Target, an SRPBCC family protein: MSVTRRRMQCSPADVAEVVADGWLFPSWVVGASRMRAVDDAWPAVGAQLHHSFGSWPVLIDDETTMLEWDPPRRVVMQPKGWPIGEARVTLEVRTLPDGCEVRMTEEAVRGPGRLVPAPVMDVLLHARNVETLRRLAYLAEGRHAGRG

Starting design, an 89-residue minibinder: MSKEEKIEKIMEEIFEINDEVQEPDEDPTLSIGVGEGVVTINVEEISKKTFEKFLKALKEAGFKIVKMVVIIPYGDYVNAFIVLKFEED

This is the structural model for those sequences.
């Protein structure tokens, strides 16, 4: 289990709007290289994003399912995560006086990712998750500034 | 206390330590993982001064730094990967 935290200069709603636009997923989730389709119901619970992980031409098609949609405070998603297995990703957003705080919790729930020794996997996951939240901040803060 | 609750408590302690040492205008991104008596941390774009305070505060809280890789990307900022051990009760 890992938790990544970043302060952002935007409202919790600005963050939720980025997540709700499923076509933006490859723009902030490090490793997601393309979007194939977004279910019409996204971000409703049960709706899926259809994306690919990797670098062309070595791509693995994947799906991410919305498990909990409680905007702007909490989102739970579950990518299938092949070849490392399924993970559960929780975003929690808390209001701060000058913006918000986003926490992203990631847990392996199925497959070989549960068996990988912590030190090597933790380095890779930390780097990916820090950059993912940086990219999410760029998008959400960009929306905030555009409103202002 | 469950294993998950202990892990969450350790993570919150480390986040609180980071909050105590941060200057008001600093905004480092922090990622923490806990497992099998080991804590792994990535901190990015932390000032060298604040990083030194953070390391000192971690040691004062009872964490033992086992391994650290520091990458200085530019100026007075650092990125670091830190491996800690902690004493279990």
């Amino acid at each position: 289990m890992s938790v990544t935290r970043r302060r952002m200069q935007c409202s919790p709603a600005d963050v939720a709007e980025v997540v709700a636009d499923g076509w933006l997923f490859p723009s902030w989730v490090v490793g997601a290289s393309r979007m194939r389709a977004v279910d019409d119901a996204w971000p409703a619970v049960g709706a899926q994003l259809h994306h690919s992980f990797g670098s062309w031409p070595v791509l693995i098609d994947d799906e991410t399912t919305m498990l909990e949609w409680d905007p702007p405070r909490r989102v739970v998603m579950q990518p299938k995560g092949w070849p490392i297995g399924e993970a559960r990703v929780t975003l929690e957003v808390r209001t701060l006086p000058d913006g918000c705080e986003v926490r992203m919790t990631e847990e392996a729930v199925r497959g070989p990712g549960r068996l990988v020794p912590a030190p090597v996997m933790d380095v890779l996951l930390h780097a990916r998750n820090v950059e993912t939240l940086r990219r999410l901040a760029y998008l959400a803060e960009g929306r905030h500034a555009g409103r202002g | 206390m469950s294993k998950e609750e202990k892990i969450e408590k350790i993570m919150e302690e480390i986040f609180e330590i980071n909050d105590e040492v941060q200057e008001p205008d600093e905004d480092p991104t922090l990622s923490i993982g806990v497992g099998e008596g080991v804590v792994t941390i990535n901190v990015e774009e932390i000032s060298k001064k604040t990083f030194e305070k953070f390391l000192k505060a971690l040691k004062e809280a009872g964490f033992k730094i086992v391994k650290m890789v520091v990458i200085i990307p530019y100026g007075d900022y650092v990125n670091a990967f830190i491996v800690l051990k902690f004493e279990e009760d």

The site on the target combines a strand running from Ser2 to Arg7, nearby Arg103, and a helical stretch from Ala118 to Arg134. The binder's first strand pairs with the target's strand, its first helix lies against Val3, Arg5 and Arg103, and its sheet meets the target's helical stretch. All structures and binding effects described here are computed, and none has been measured.

Step 1. Binder Leu30, in the first strand, hydrogen-bonds backbone to backbone with target Arg5. What does L30P do?

Prediction: The mutation is disfavored by the calculation, and the starting design remains the running best. No reliable bound arrangement emerges. Proline lacks a backbone NH and fits strands poorly, so it probably disrupts the pairing.

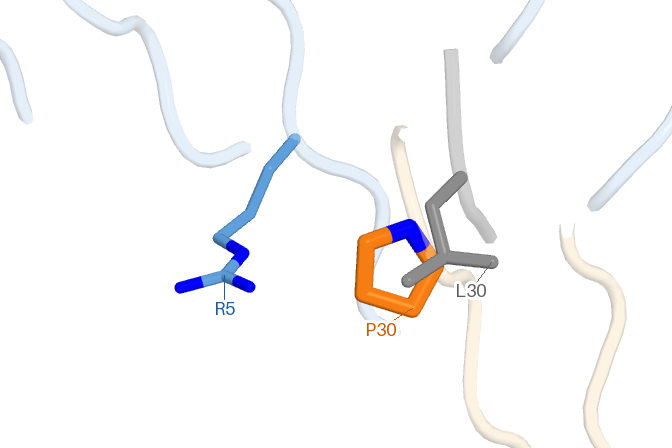
L30P beside target Arg5, with the old side chain in gray, the new one in orange and the target in blue. Each close-up shows one of several predicted models, with close polar atoms joined by dashes; only those that persist from model to model count as bonds in the text.

Step 2. Binder Asp27, in the loop before that strand, rests against target Arg7. How does D27N fare?

Prediction: A large predicted gain makes this the running best. Asn27 still lies against Arg7 and adds a hydrogen bond to its backbone. The likely reason is that the amide can donate a hydrogen bond, which a charged aspartate cannot.

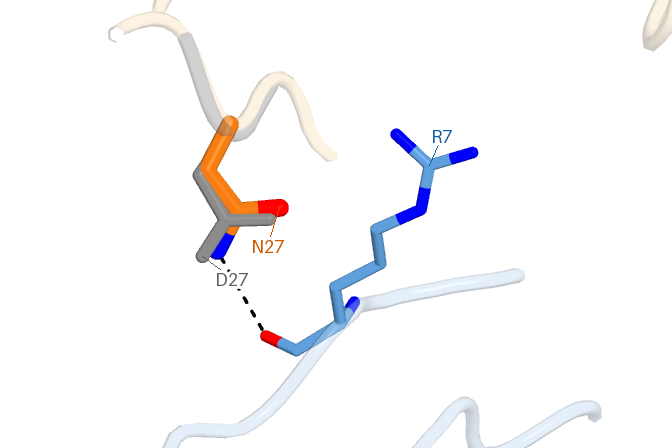
D27N with target Arg7.

Step 3. In the binder's second strand, Asn42 touches target His126 and Val130. What follows from N42D?

Prediction: The result is about level with the running best, so Asn42 stays. Asp42 keeps the His126 contact but loses Val130, suggesting that this particular contact contributes little.

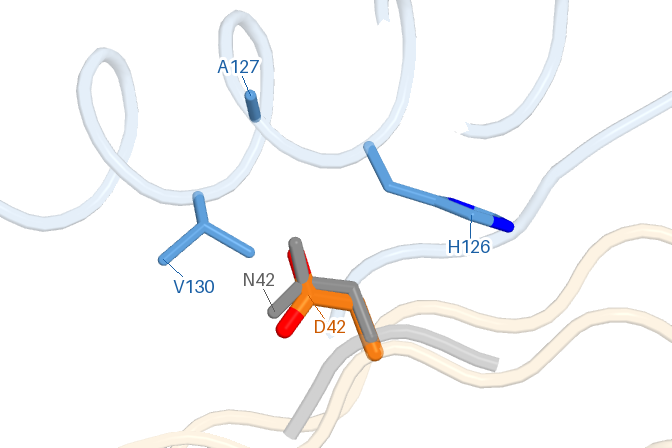
N42D with target His126, Ala127 and Val130.

Step 4. Binder Leu30 meets target Arg5 through its backbone. What happens with L30F?

Prediction: It scores below the running best. The backbone bond survives, but binder Gln22 loses its hydrogen bond to target Arg7. The larger ring may disturb packing within the binder and shift its neighbors.

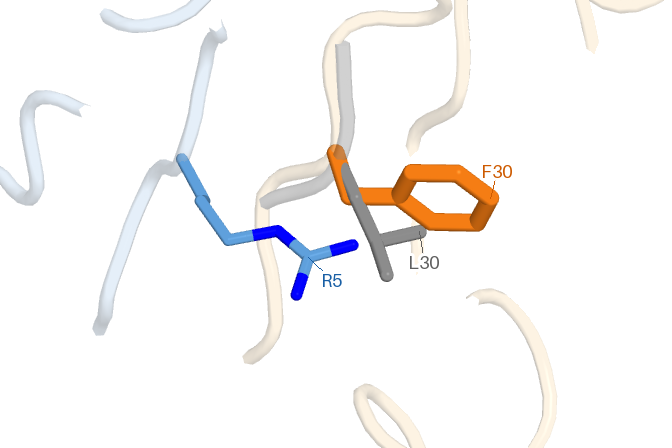
L30F with target Arg5.

Step 5. Binder Asn27 lies against target Arg7 and bonds to its backbone. Where does N27S leave the design?

Prediction: It comes out behind in the prediction. Ser27 only grazes target Arg6 and Arg7, probably being too short to make the same bond. Binder Gln22 also loses its bond to Arg7, and binder Asp19 ends up near the like-charged target Glu101.

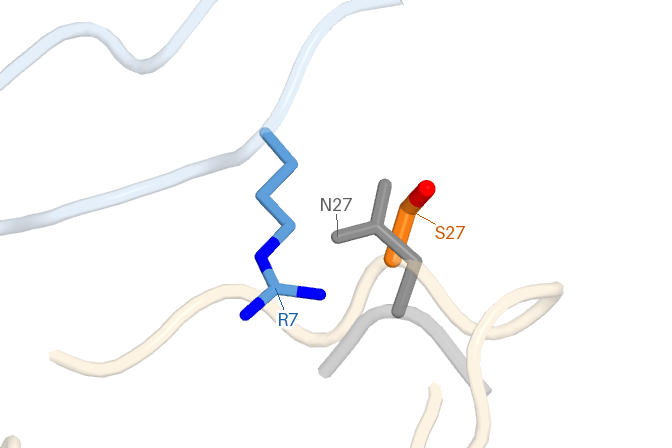
N27S with target Arg7.

Step 6. Phe81, in the binder's fourth strand, sits against target Asp122, Val123 and His126. What is the effect of F81W?

Prediction: The mutation is predicted to impair binding and is dropped. Trp81 retains only Val123, so the bulkier ring seems to fit this helical surface less well.

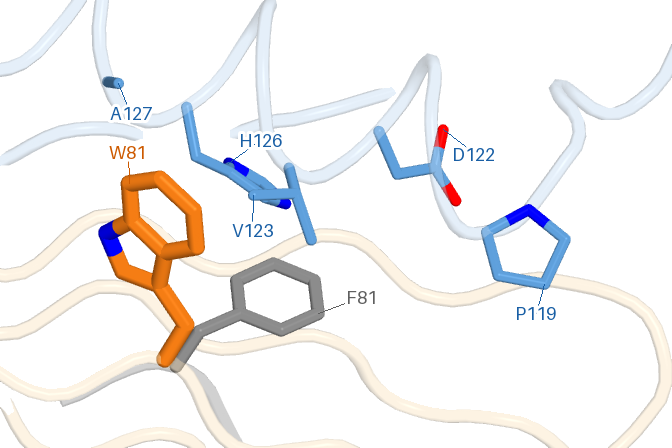
F81W with target Pro119, Asp122, Val123, His126 and Ala127.

Step 7. Glu44, in the binder's second strand, touches target Val130 and forms a salt bridge with Arg134. How does E44V compare?

Prediction: It is favored by the calculation and joins Asn27 in the running best. Val44 gives up the salt bridge and keeps the Val130 contact. Valine suits both a strand and a nonpolar neighbor, which may outweigh the lost charge pair.

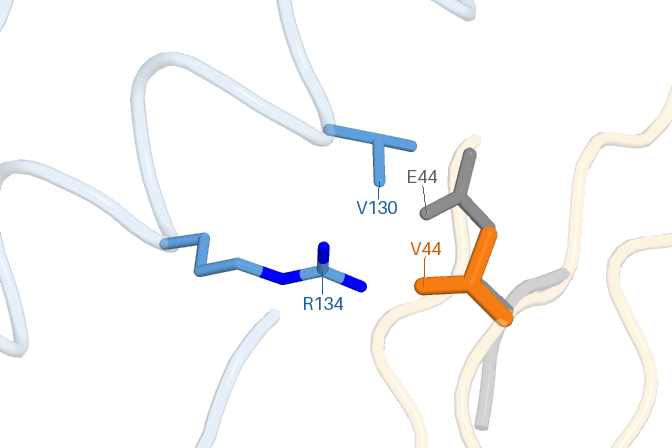
E44V with target Val130 and Arg134.

Step 8. Thr40, on the same binder strand, hydrogen-bonds to target Asp122 and His126. What does T40M bring?

Prediction: There is essentially no change, and Thr40 is retained. Met40 lies against target Val120, Val123 and His126, while binder Asn42 loses touch with His126. Nonpolar packing appears to make up for the lost hydrogen bonds.

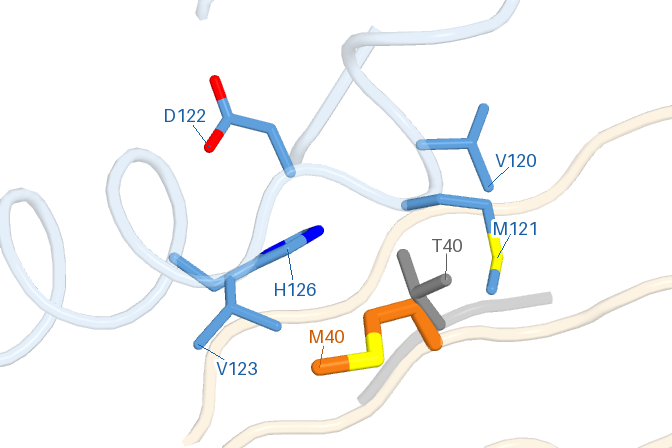
T40M with target Val120, Met121, Asp122, Val123 and His126.

Step 9. Thr29, in the binder's first strand, hydrogen-bonds to target Arg6 and touches Val130. What comes of T29D?

Prediction: The outcome is a predicted loss. Asp29 stays against Val130 and forms salt bridges with target Arg6 and Arg134, and some new contacts appear farther along the sheet, but binder Glu45 loses its bridge to Arg6. The acids may compete for that arginine, and aspartate is a poorer strand former than threonine.

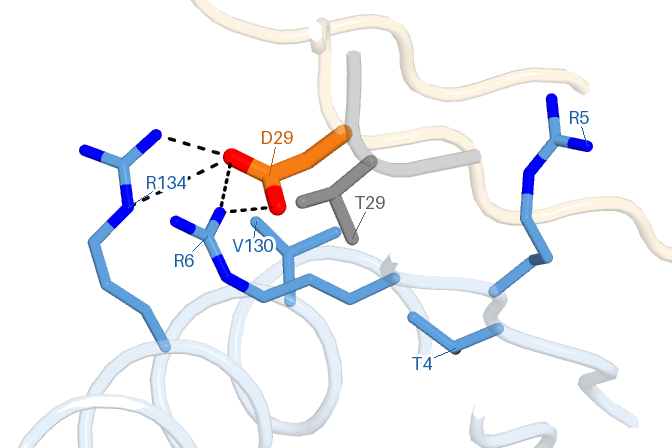
T29D with target Thr4, Arg5, Arg6, Val130 and Arg134.

Step 10. Phe15, in the binder's first helix, nestles against target Val3, Arg5 and Arg103. How does the design respond to F15N?

Prediction: It scores far below the running best. Asn15 touches only Arg5. Binder Glu12 loses its salt bridge to Arg103, Asp19 sits near target Glu101, and Leu30 now brushes Arg5. A small polar group probably cannot replace a ring that covers valine and the long arginine side chains.

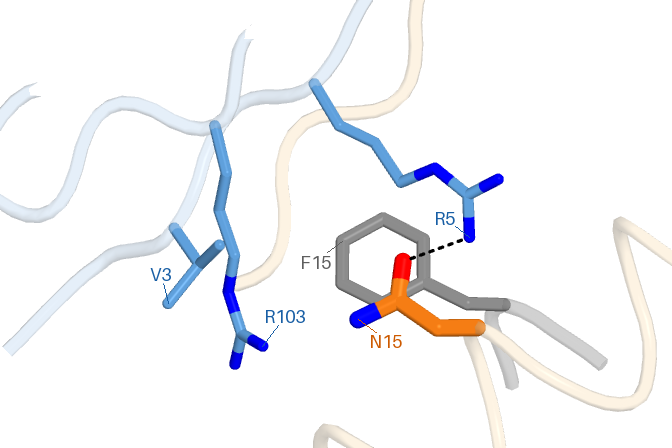
F15N with target Val3, Arg5 and Arg103.

Step 11. Binder Leu30 pairs with the backbone of target Arg5. What about L30Y?

Prediction: The calculation disfavors it. The pairing holds, but binder Phe15 loses contact with target Arg103. As with phenylalanine, the ring may crowd the binder's own packing, so this side chain seems to matter even though the contact is through the backbone.

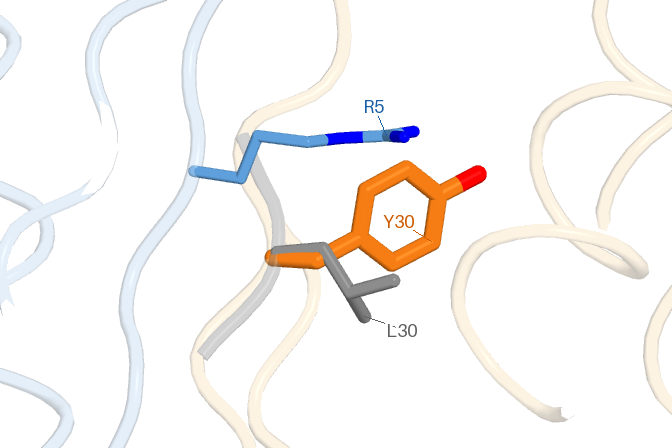
L30Y with target Arg5.

Step 12. Val43, in the binder's second strand, has no lasting contact with the target. What does V43I do?

Prediction: The two designs are roughly tied, and Val43 stays. Ile43 makes no lasting contact either, and the binder apparently accommodates the extra carbon.

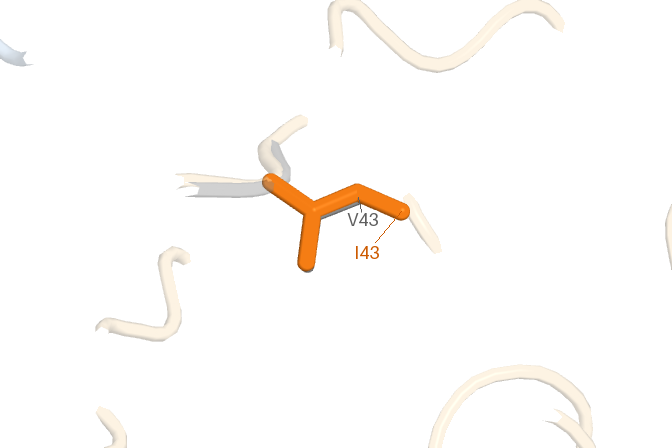
V43I, with no target residue close enough to be drawn.

Step 13. Ser31, in the binder's first strand, touches and hydrogen-bonds to target Thr4 and His126. How does S31E turn out?

Prediction: It brings a large predicted loss. Glu31 still touches both, but its hydrogen bonds move to target Ser2 and Asn129, and it extends to Val130. The backbone of binder Thr40 also loses its bond to His126. A long, charged side chain is probably a poor fit where the target's strand and helix meet.

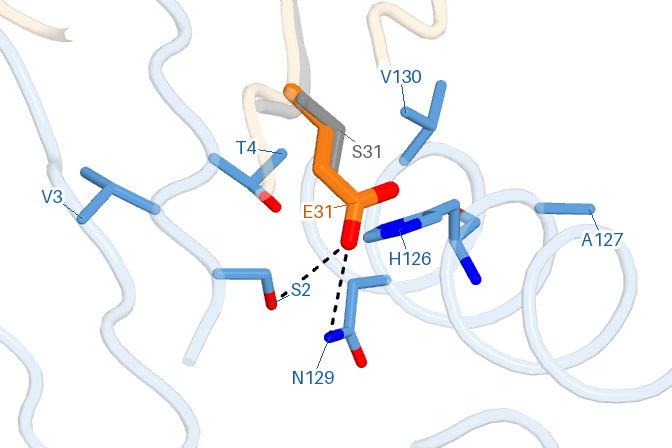
S31E with target Ser2, Val3, Thr4, His126, Ala127, Asn129 and Val130.

Step 14. Binder Asn27 both touches target Arg7 and bonds to its backbone. What is the result of N27I?

Prediction: It comes out behind in the prediction. Ile27 rests on Arg7 without the hydrogen bond, and binder Glu45 loses its bridge to target Arg6. Aspartate, serine and isoleucine all miss the backbone bond, which points to it as asparagine's advantage.

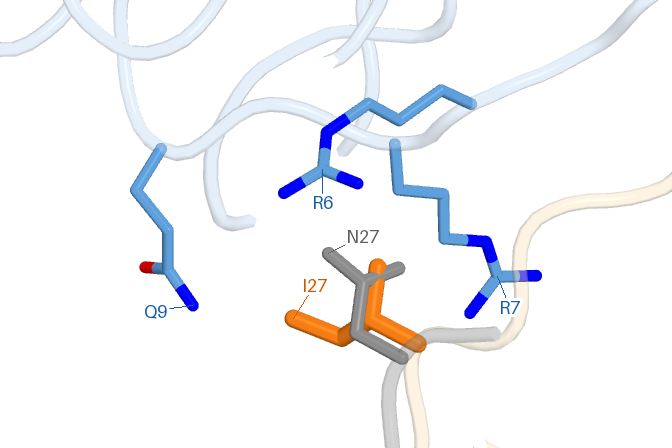
N27I with target Arg6, Arg7 and Gln9.

Step 15. Binder Val44 sits against target Val130. Where does V44K land?

Prediction: It is predicted to impair binding, so Val44 remains. Lys44 keeps the Val130 contact but puts a positive charge near target Arg134, a likely source of repulsion. Both long, charged residues tried here trail the compact valine.

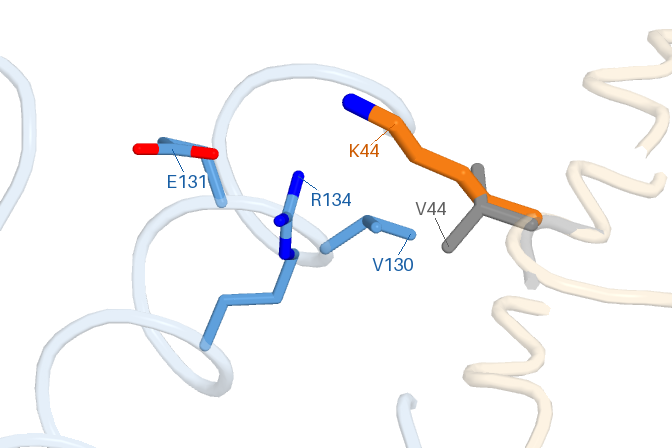
V44K with target Val130, Glu131 and Arg134.

Step 16. Asn18, in the binder's first helix, only skims target Arg5. What follows from N18Q?

Prediction: The mutation is about neutral and is not carried forward. Gln18 reaches Arg5 with a hydrogen bond, but the bond may gain little over those both groups can make with water.

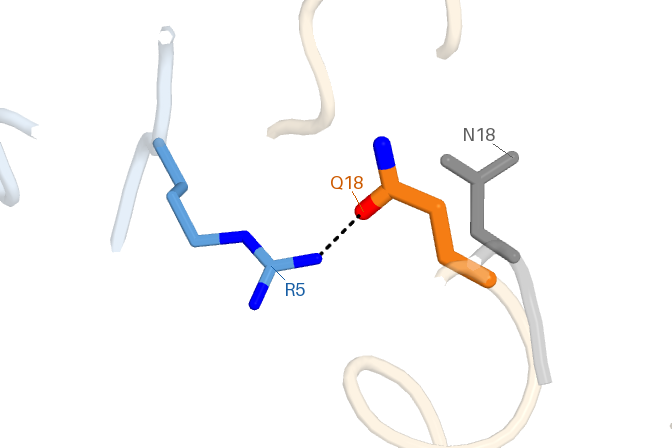
N18Q with target Arg5.

Step 17. Met11, on the same binder helix, lies against target Met1 and Val3. How does M11R fare?

Prediction: It scores above the running best and is kept. Arg11 touches Val3 but no longer Met1. Elsewhere, binder Ser31 gains a hydrogen bond to target Ser2, the backbone of binder Gly33 bonds to His126, and binder Glu36 meets Pro119. The binder may settle a little differently, but arginine's own contacts do not explain the gain.

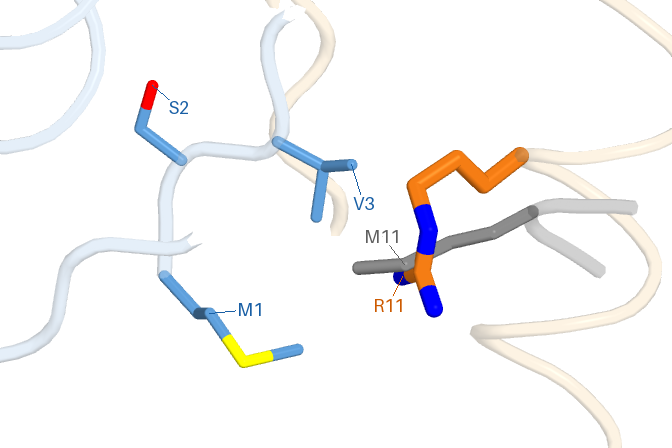
M11R with target Met1, Ser2 and Val3.

Step 18. Binder Phe15 covers target Val3, Arg5 and Arg103. What does F15G do?

Prediction: The calculation disfavors it, and Phe15 stays. Gly15 hardly reaches Arg5, binder Leu30 comes against that residue, and binder Glu12 again loses its bridge to Arg103. As with asparagine, the missing ring is the likely cause, and glycine may also loosen the helix.

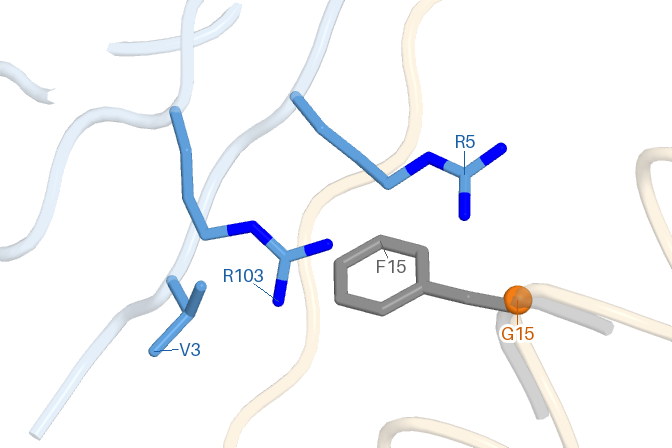
F15G with target Val3, Arg5 and Arg103.

The best design overall carries D27N, E44V and M11R. It scores far above the starting design in the prediction, and its interface is modelled with confidence.

Final design: MSKEEKIEKIREEIFEINDEVQEPDENPTLSIGVGEGVVTINVVEISKKTFEKFLKALKEAGFKIVKMVVIIPYGDYVNAFIVLKFEED

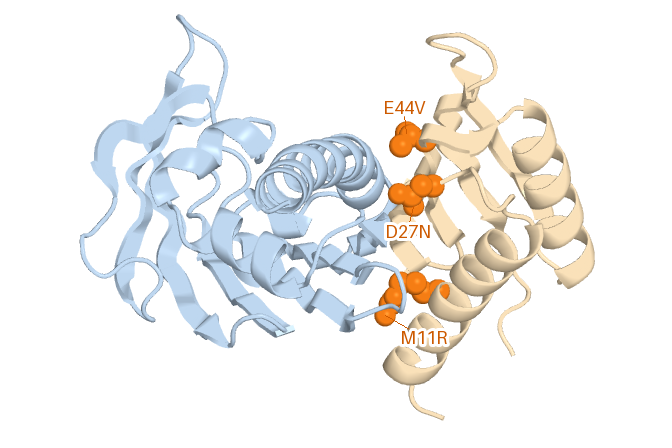
The final complex, with the target in pale blue, the binder in pale orange and the side chains that differ from the start as orange spheres.

The predictions favor a binder that pairs with the target's strand, using the backbones of binder Leu30 and Ile32 against target Arg5 and Val3. Leucine is preferred at 30 over proline or an aromatic ring. On either side, small hydroxyl side chains are favored over the acids tried: binder Thr29 against target Arg6, and Ser31 between target Thr4 and His126. In the preceding loop, binder position 27 does best with asparagine, whose amide reaches the backbone of target Arg7.

On the binder's helix, the calculation wants the ring of Phe15 over target Val3, Arg5 and Arg103, and penalizes asparagine or glycine there. Binder Glu12 and Asp19 supply salt bridges to the target's arginines, though neither is mutated here. Arginine is favored over methionine at binder position 11, for unclear reasons.

Against the target's helical stretch, the predictions favor a compact nonpolar residue at binder position 44 beside target Val130, with no lysine near Arg134, and phenylalanine over tryptophan at binder position 81. Binder positions 18, 40, 42 and 43 tolerate the changes tried. Although the site is rich in arginine, extra acids and salt bridges bring no dependable predicted gain, and side chains that fit their space while preserving the backbone hydrogen bonds tend to fare better.